Side-chain replacements in a minibinder for a ferric siderophore reductase domain

The site on this target, a ferric siderophore reductase C-terminal domain-containing protein from Actinomycetes, posed a problem of mixed chemistry. Apolar helical surfaces lay beside glycine-containing loops and charged side chains, so a binder had to cover greasy patches without stranding polar groups away from water. All structures and outcomes described here were inferred by computation, not measured.

Target sequence: MNDQLAAFGPFFGVVRHEDSSAAPWRPMTELADDPSVLAARVDRVRSALAASGQRRPEQIDGRVAASVAHLGLVARLIAPMIGTAALGEPVSWSLADLSWQDQLGGPYPLAVSTSASAGPPAVEAITEAFGPFGVSPKVLWGNVGSAANSAAKQIVQARPDLTGLARKAADAVLADSRVDGGVLRSGPAFRRNSCCLIYQLADGAGGYCGDCVLTAPG

Starting binder, 66 residues: MATVVVERVKDPKTGKTTLTASFDGDGTTLTLSVDDDLDEDDKEALLYIMYLIGFISFSKFEVEYR

Predicted starting complex, target first:
Amino acid sequence: MNDQLAAFGPFFGVVRHEDSSAAPWRPMTELADDPSVLAARVDRVRSALAASGQRRPEQIDGRVAASVAHLGLVARLIAPMIGTAALGEPVSWSLADLSWQDQLGGPYPLAVSTSASAGPPAVEAITEAFGPFGVSPKVLWGNVGSAANSAAKQIVQARPDLTGLARKAADAVLADSRVDGGVLRSGPAFRRNSCCLIYQLADGAGGYCGDCVLTAPG
Amino acid sequence: MATVVVERVKDPKTGKTTLTASFDGDGTTLTLSVDDDLDEDDKEALLYIMYLIGFISFSKFEVEYR
């Protein structure tokens, strides 16, 4: 399973919890239970955005940093969940099923427990934990939709024979009424009604992804 | 296919080194740079941003350190 997932791209690989139960692994529930964990991660993103633009962190809108941090946290979860569904083994992880390493040098390491646990879906729990950061729910749930569509694109590129299953799995995420009213569908025409704001670094006409509402229609 | 190239580039006039992450693929060109003397956590966060841009922008991408 993990070898097939990792072949889809860098956001997809997961390890079993038994292989990763010791330091530096941390329980992923901390993202919902300890506000200082999210705040610290958002601050690191804000500093990176500022440094790239040769600005002080105060000159970066904290909501932009929060949206970027949120996108990265949920993309790393959505990718393997869509990957396992495309491989015929769908999963529904809560944060209690997961361990992570709080890294920013790439997609953070993710470990999954072999035991099922009760709880809200991990993506929902993280997204709700971002409530205090002032990012609109439309933007946050739009990030979820973008991550789902992007995961399907990468699966299709790696395994064109899985196109139907990958898009079905992404469309199940997009069907959530919180994601632009549940009306979006995966594929080349995917377009969200909000912007993840990650392209603020690029500034100007070419600085938005194709998913973004601010991108001119082709 | 896009490749994110991560490298240190020294300005011969000033002697300053920058950490640069760049890609060119699928009609998209982007370069982000920070001074190499920044805190390692801030430099790693730059790579995080580039990985996210790669994920949402391309059907396939990879990262190459030089």

The starting binder engaged the target mainly through its helix, assisted by the following loop and the third and fourth strands. Each mutant was made from the best design so far, the incumbent, and compared with it. All replacements were in the binder.

Mutant 1. When the binder underwent S57->K, its complex with the target was predicted to form more readily. Binder S57, at the end of the helix, had hydrogen-bonded to target Y199, whereas the lysine bonded to the backbone of target Y208. Its longer reach plausibly suited that loop, although contacts also shifted elsewhere, with binder Y48 gaining a hydrogen bond to the backbone of target V68. This mutant became the incumbent.

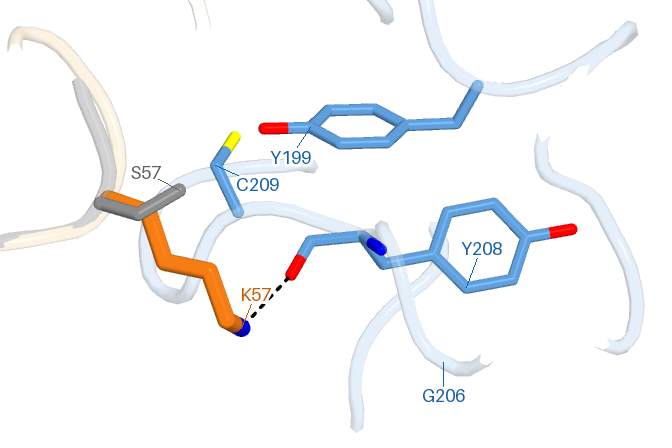
S57->K near target Y199, Y208 and C209, with the old side chain in gray, the new one in orange and target residues in blue. Only one of the repeated predictions is pictured each time, with dashes for its possible hydrogen bonds; a bond that most other predictions lack is treated as absent in the text.

Mutant 2. The binder received M1->I, L47->F and F58->M, and the predicted outcome for binding was a steep decline. Binder L47, in the helix, had rested on target G105, the backbone of loop residue F58 had bonded to target Q154, and M1 had only grazed the target. No reliable complex was obtained. A phenyl ring may have crowded the glycine loop, but the three effects could not be separated.

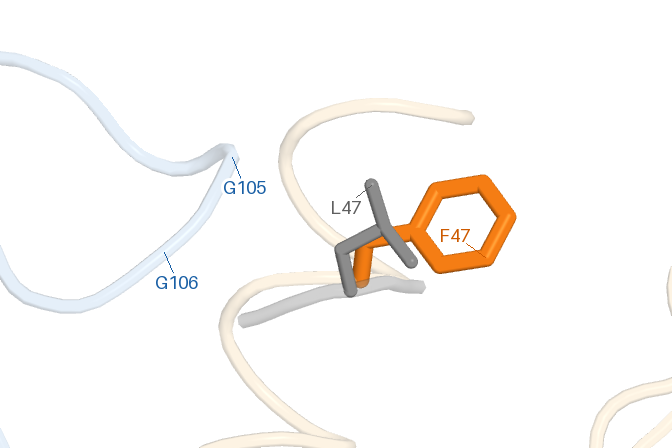
L47->F beside target G105 and G106.

Mutant 3. E44->A, L52->T and I56->A on the binder sent predicted binding up against the incumbent. All three shortened helix side chains. Binder A44 kept target L104 but released G105, and T52 kept target L71 and G72 but released I198. Binder A56 gave up target L71, S146 and C209 while retaining its backbone hydrogen bond to S150. Elsewhere, binder S33 gained a backbone hydrogen bond to target S52, and binder D39 a salt bridge to target R44. The slimmer helix perhaps seated differently, though no single replacement could be credited. All three were carried forward.

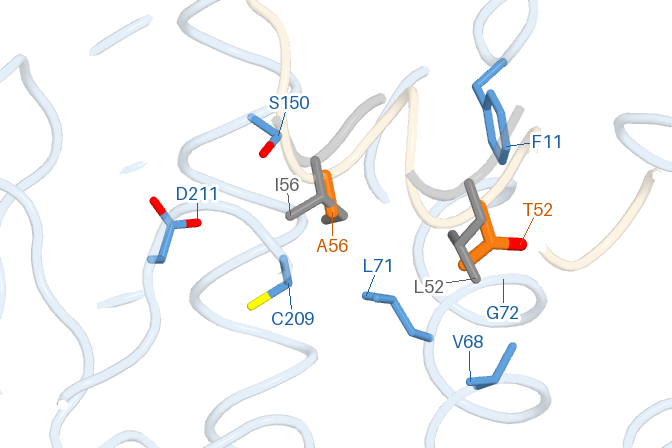
I56->A and L52->T among target V68, L71, G72, S150 and C209.

Mutant 4. A44->M, S59->L and K60->H greatly weakened predicted binding. Binder A44 had lain against target L104, while S59 and K60, in the loop after the helix, had met target K153 and Q157. The mutant could not be placed with confidence. Leucine may have suited those polar surroundings poorly, but that remained conjecture with three changes at once.

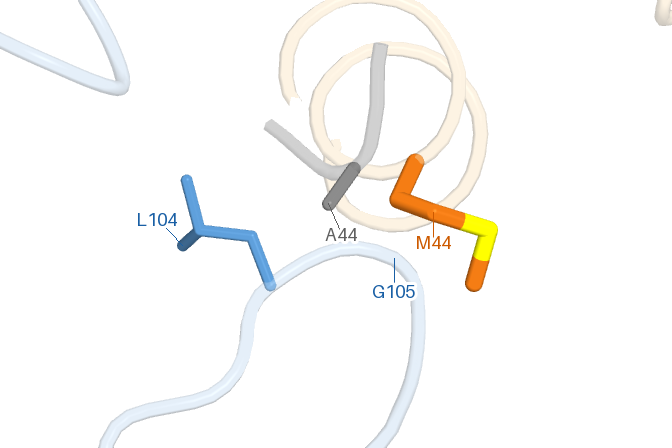
A44->M next to target L104 and G105.

Mutant 5. In silico, the affinity of the T29->M, S33->L and D39->V mutant fell far below the incumbent's. Binder T29 had been peripheral, strand residue S33 had bonded through its backbone to target S52, and loop residue D39 had paired with target R44. All three became apolar, and no dependable binding geometry emerged. Valine could not have kept the salt bridge, which was one possible cost.

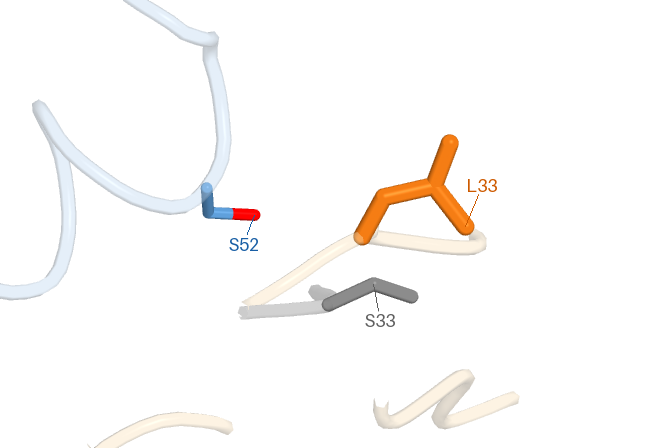
S33->L near target S52, with the mutant laid onto the earlier design's pose.

Mutant 6. With D26->H, L46->K and Y48->L included, the binder was expected to underperform the incumbent by a wide margin. Binder Y48, in the helix, had contacted target R41, V45, A69, G72 and L104, and had hydrogen-bonded to the backbone of A69, L73 and L104. Binder L46 had only brushed target A48, and D26 had no steady partner. The modelled complex was unreliable. Leucine offered no side-chain hydrogen bond, and a charge at binder position 46 might also have disturbed the binder's own fold.

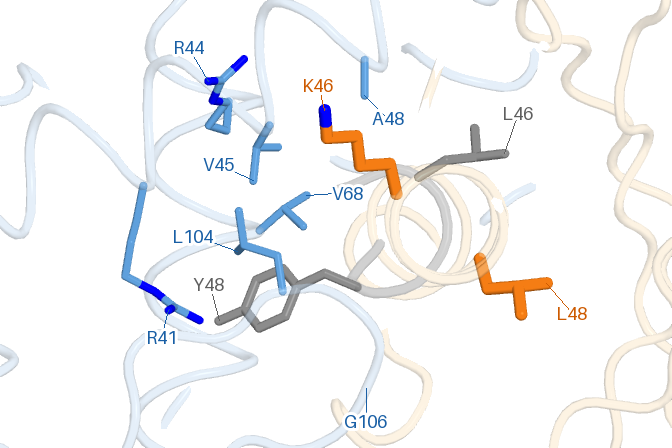
Y48->L and L46->K near target R41, V45, A48 and L104, with the mutant laid onto the earlier design's pose.

Mutant 7. When the binder underwent A45->L, L46->I and L47->R, its complex was predicted to form far less readily. These consecutive helix positions had met target R44, skimmed A48 and covered G105, respectively. No trustworthy pose remained. Extra bulk, a helix-disfavoring beta branch and a new positive charge were all possible causes.

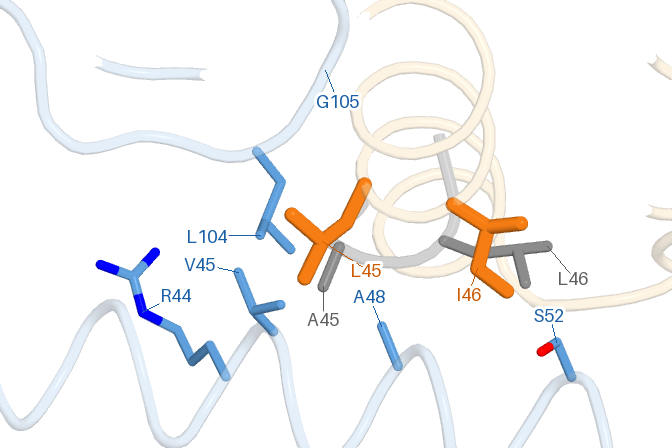
A45->L and L46->I near target R44, V45, A48 and L104.

Mutant 8. One change, F55->I, was made to the binder, and the predicted outcome was a large decline. Binder F55, late in the helix, had occupied a pocket formed by target F11, A75, A79, A147, S150, A151 and Q154. With isoleucine, the binder had no well-defined placement. Hydrophobicity alone was evidently insufficient: the alanine-lined pocket probably needed the length and flat face of the ring.

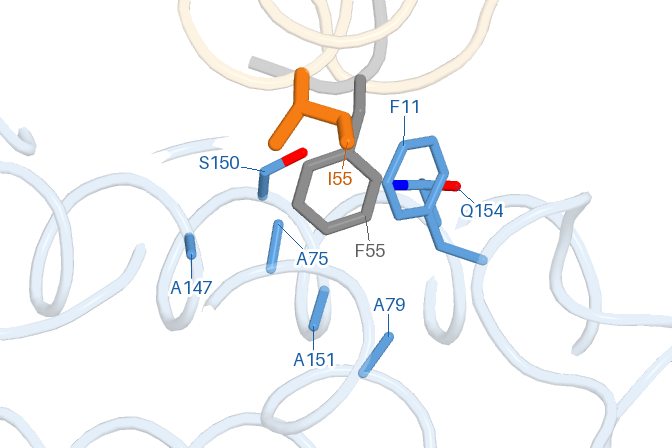
F55->I amid target F11, A75, A79, A147, A151 and Q154.

Mutant 9. F58->G on the binder sent predicted binding sharply down. Binder F58 had made a backbone hydrogen bond to target Q154, whereas glycine only skirted target S150, K153, Q154 and Q157. Binder S59 lost its contact with target K153, and new backbone hydrogen bonds from binder F55 and K60 did not compensate. Since the original bond had not involved the ring, the phenylalanine probably served to hold this loop in shape, and glycine left it too flexible.

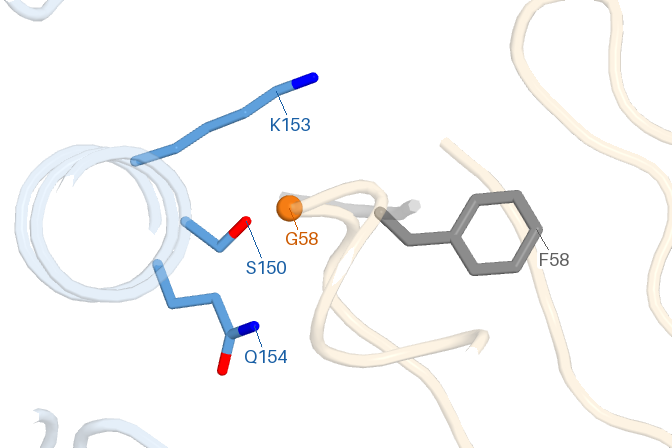
F58->G beside target S150, K153 and Q154.

Mutant 10. I49->W, K57->V and S59->A severely weakened modelled binding. Binder I49, in mid-helix, had nestled against target V45, L49 and V68. Binder K57 had bonded to the backbone of target Y208, and S59 had touched target K153. No credible complex was found. Tryptophan may have overfilled an aliphatic patch, and valine could not reproduce the lysine's bond, but neither effect was isolated.

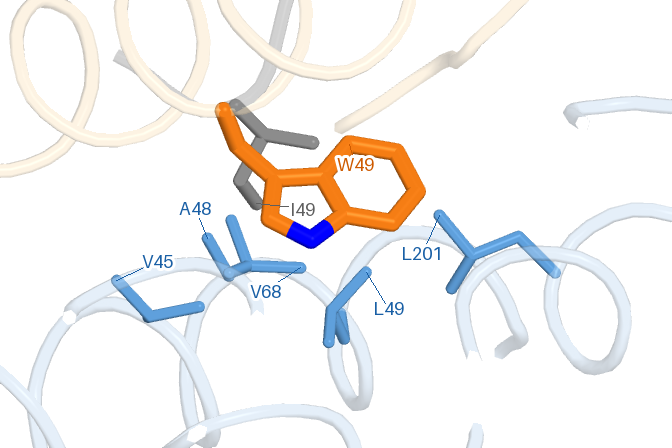
I49->W among target V45, A48, L49 and V68, with the mutant laid onto the earlier design's pose.

Mutant 11. The computed affinity of the D41->E, Y51->Q and S59->V mutant declined greatly relative to the incumbent. Binder D41, early in the helix, had formed a salt bridge with target R44. Binder Y51 had lain across target F11, G106 and P107, and S59 against target K153. The new pose was too uncertain to interpret. Glutamate preserved the charge, so losing an aromatic face against phenylalanine and proline seemed a likelier cause, though unproven.

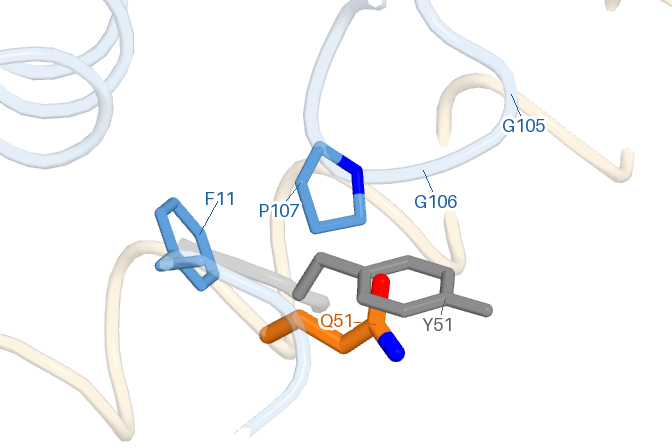
Y51->Q near target F11, G105, G106 and P107.

Mutant 12. Carrying L30->V, D41->P and F55->L, the binder was expected to fall well short of the incumbent. Binder L30, on the third strand, had contacted target L201, D41 had paired with target R44, and F55 had filled the pocket beside target F11. No reliable arrangement resulted. This agreed with mutant 8 in disfavoring an aliphatic residue in the pocket, but proline also removed the charge needed for the salt bridge.

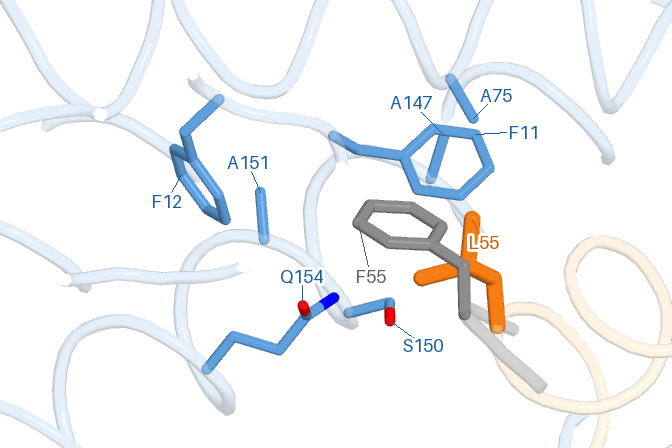
F55->L amid target F11, F12, A75, A147 and Q154.

Mutant 13. When the binder underwent T31->Q, its complex was predicted to form about as readily as the incumbent's. Binder T31, on the third strand, had only grazed target S52, and the glutamine found no lasting partner. A polar exchange at the margin apparently mattered little, and it was not kept.

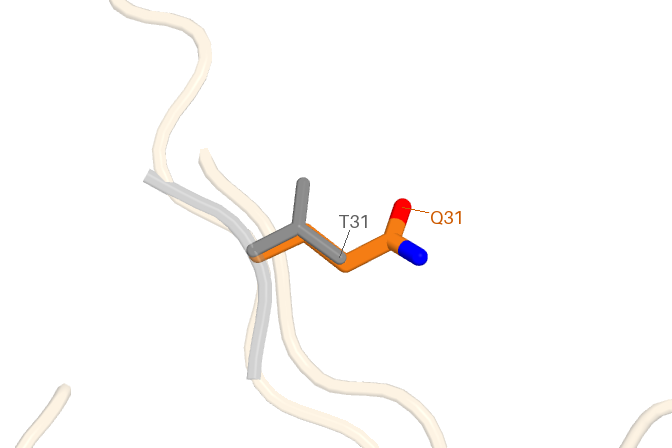
T31->Q, with no target residue close enough to be drawn.

Mutant 14. The binder was given A44->K, Y48->D and A56->M, and the predicted outcome for binding was essentially no change. Binder D48 gave up the tyrosine's contacts with target R41, V45, A69 and G72, instead lying against target L104 and G105 and bonding to the backbone of G106. Binder K44 added a backbone hydrogen bond to target G105, and M56 reached target L71 and S146. Gains and losses may have offset each other, but the tyrosine was dispensable in this combination. The incumbent was retained.

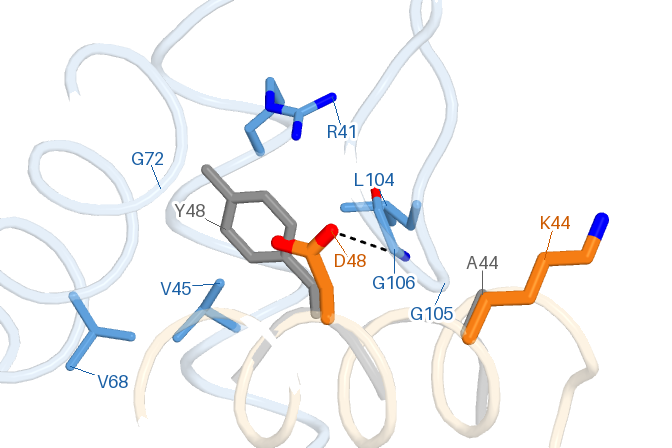
Y48->D and A44->K near target R41, L104, G105 and G106.

Mutant 15. D39->N, D41->L and F61->L on the binder brought predicted binding far below the incumbent's. Both binder aspartates had formed salt bridges with target R44, and binder F61, on the fourth strand, had rested on target P10 and F11. The complex could not be modelled confidently. Removing both charges beside the arginine, losing the ring, or the two together could have been responsible.

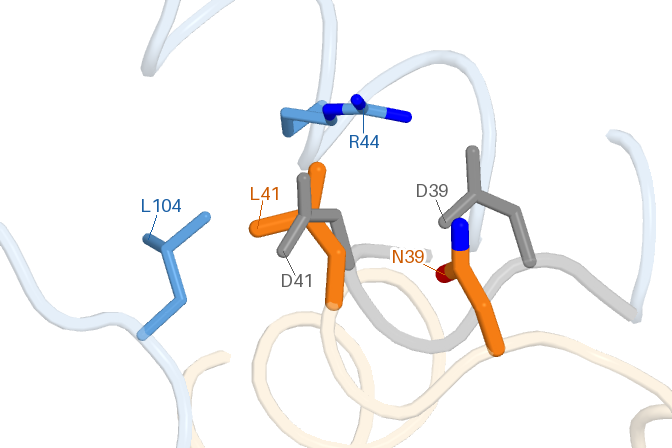
D41->L and D39->N near target R44 and L104, with the mutant laid onto the earlier design's pose.

Mutant 16. T28->R, D42->T and Y48->E improved predicted binding. Binder E48 relinquished the tyrosine's contacts with target V45, A69 and G72 but kept L104, formed a salt bridge with target R41 and bonded to the backbone of target G105 and G106. Binder T42 traded a salt bridge with target R44 for contact with target S47 and A48, while binder position 28 had no steady partner before or after. New backbone hydrogen bonds joined binder A44 to target G105 and binder F55 to target S150. A closer fit to the glycine loop may have helped, but the gain belonged to the set, which became the incumbent.

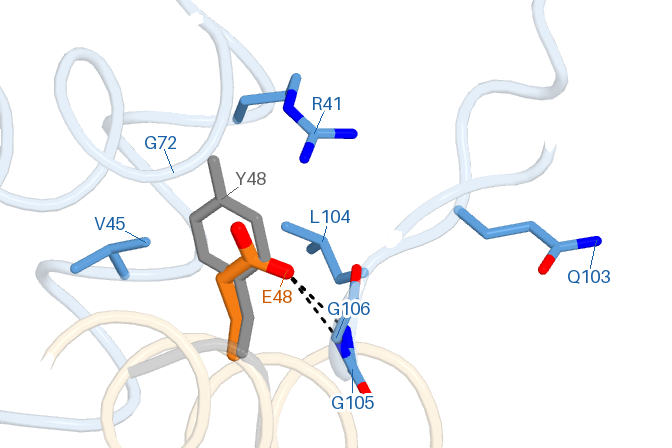
Y48->E near target R41, L104, G105 and G106.

Mutant 17. In silico, the affinity of the L30->V, A44->I and K57->D mutant dropped steeply. Binder L30 had contacted target L201 and Y208, and A44 had met target L104 and bonded to the backbone of G105. Binder K57 by then only brushed target K153 and Y208. No convincing pose was obtained. A shortened strand contact, a branched residue against the glycine loop and a charge reversal were all candidates, and the old contacts did not distinguish them.

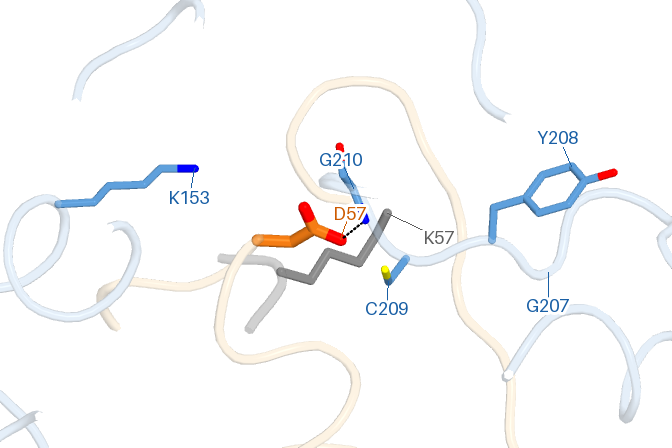
K57->D near target K153, G207, Y208 and C209.

Mutant 18. With E48->T included, the binder was expected to track the incumbent closely. The threonine lost the salt bridge to target R41 and the bond to G106, but still touched target L104 and bonded to the backbone of G105. This single replacement suggested that the negative charge was unnecessary so long as a polar side chain engaged the loop. The incumbent was retained.

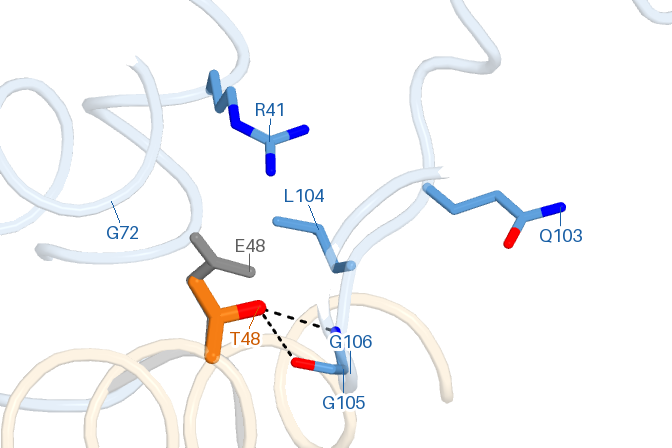
E48->T near target R41, L104, G105 and G106.

The best design overall was mutant 16, which carried T28->R, D42->T, E44->A, Y48->E, L52->T, I56->A and S57->K. Its interface was modelled with confidence, and its predicted binding was far better than that of the starting binder.

Final binder: MATVVVERVKDPKTGKTTLTASFDGDGRTLTLSVDDDLDEDTKAALLEIMYTIGFAKFSKFEVEYR

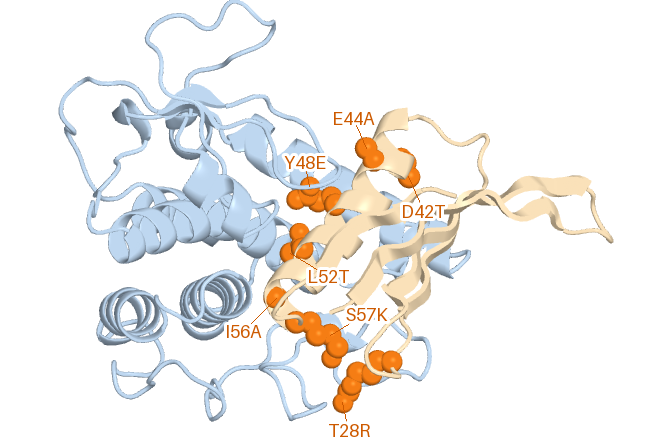
The whole final complex, with the target in pale blue, the binder in pale orange and side chains that differ from the start as orange spheres.

The predictions most clearly favored two binder phenylalanines: F55 in the pocket between target F11, A75, A147 and Q154, and F58 in the following loop. Isoleucine at the first and glycine at the second were each very costly alone. They also favored lysine over serine at binder position 57, although its initial hydrogen bond did not persist. At binder position 48, glutamate and threonine served about equally against the target's L104–G106 loop. Small residues at binder positions 44, 52 and 56 helped as a group, though longer ones at 44 and 56 were tolerated in one combination.

With less certainty, because the evidence came from combined replacements, the predictions favored keeping binder Y51 and F61 against target F11 and its neighboring prolines, L30 against target L201, and an acidic side chain beside target R44. They likewise favored aliphatic residues of moderate size at binder positions 47 and 49, facing target G105 and the V45/L49 patch. The changes to avoid, on these predictions, were those that removed the interface's aromatic rings at binder positions 51, 55 and 61, loosened the loop after the helix, or added bulk at binder positions 45, 47 and 49.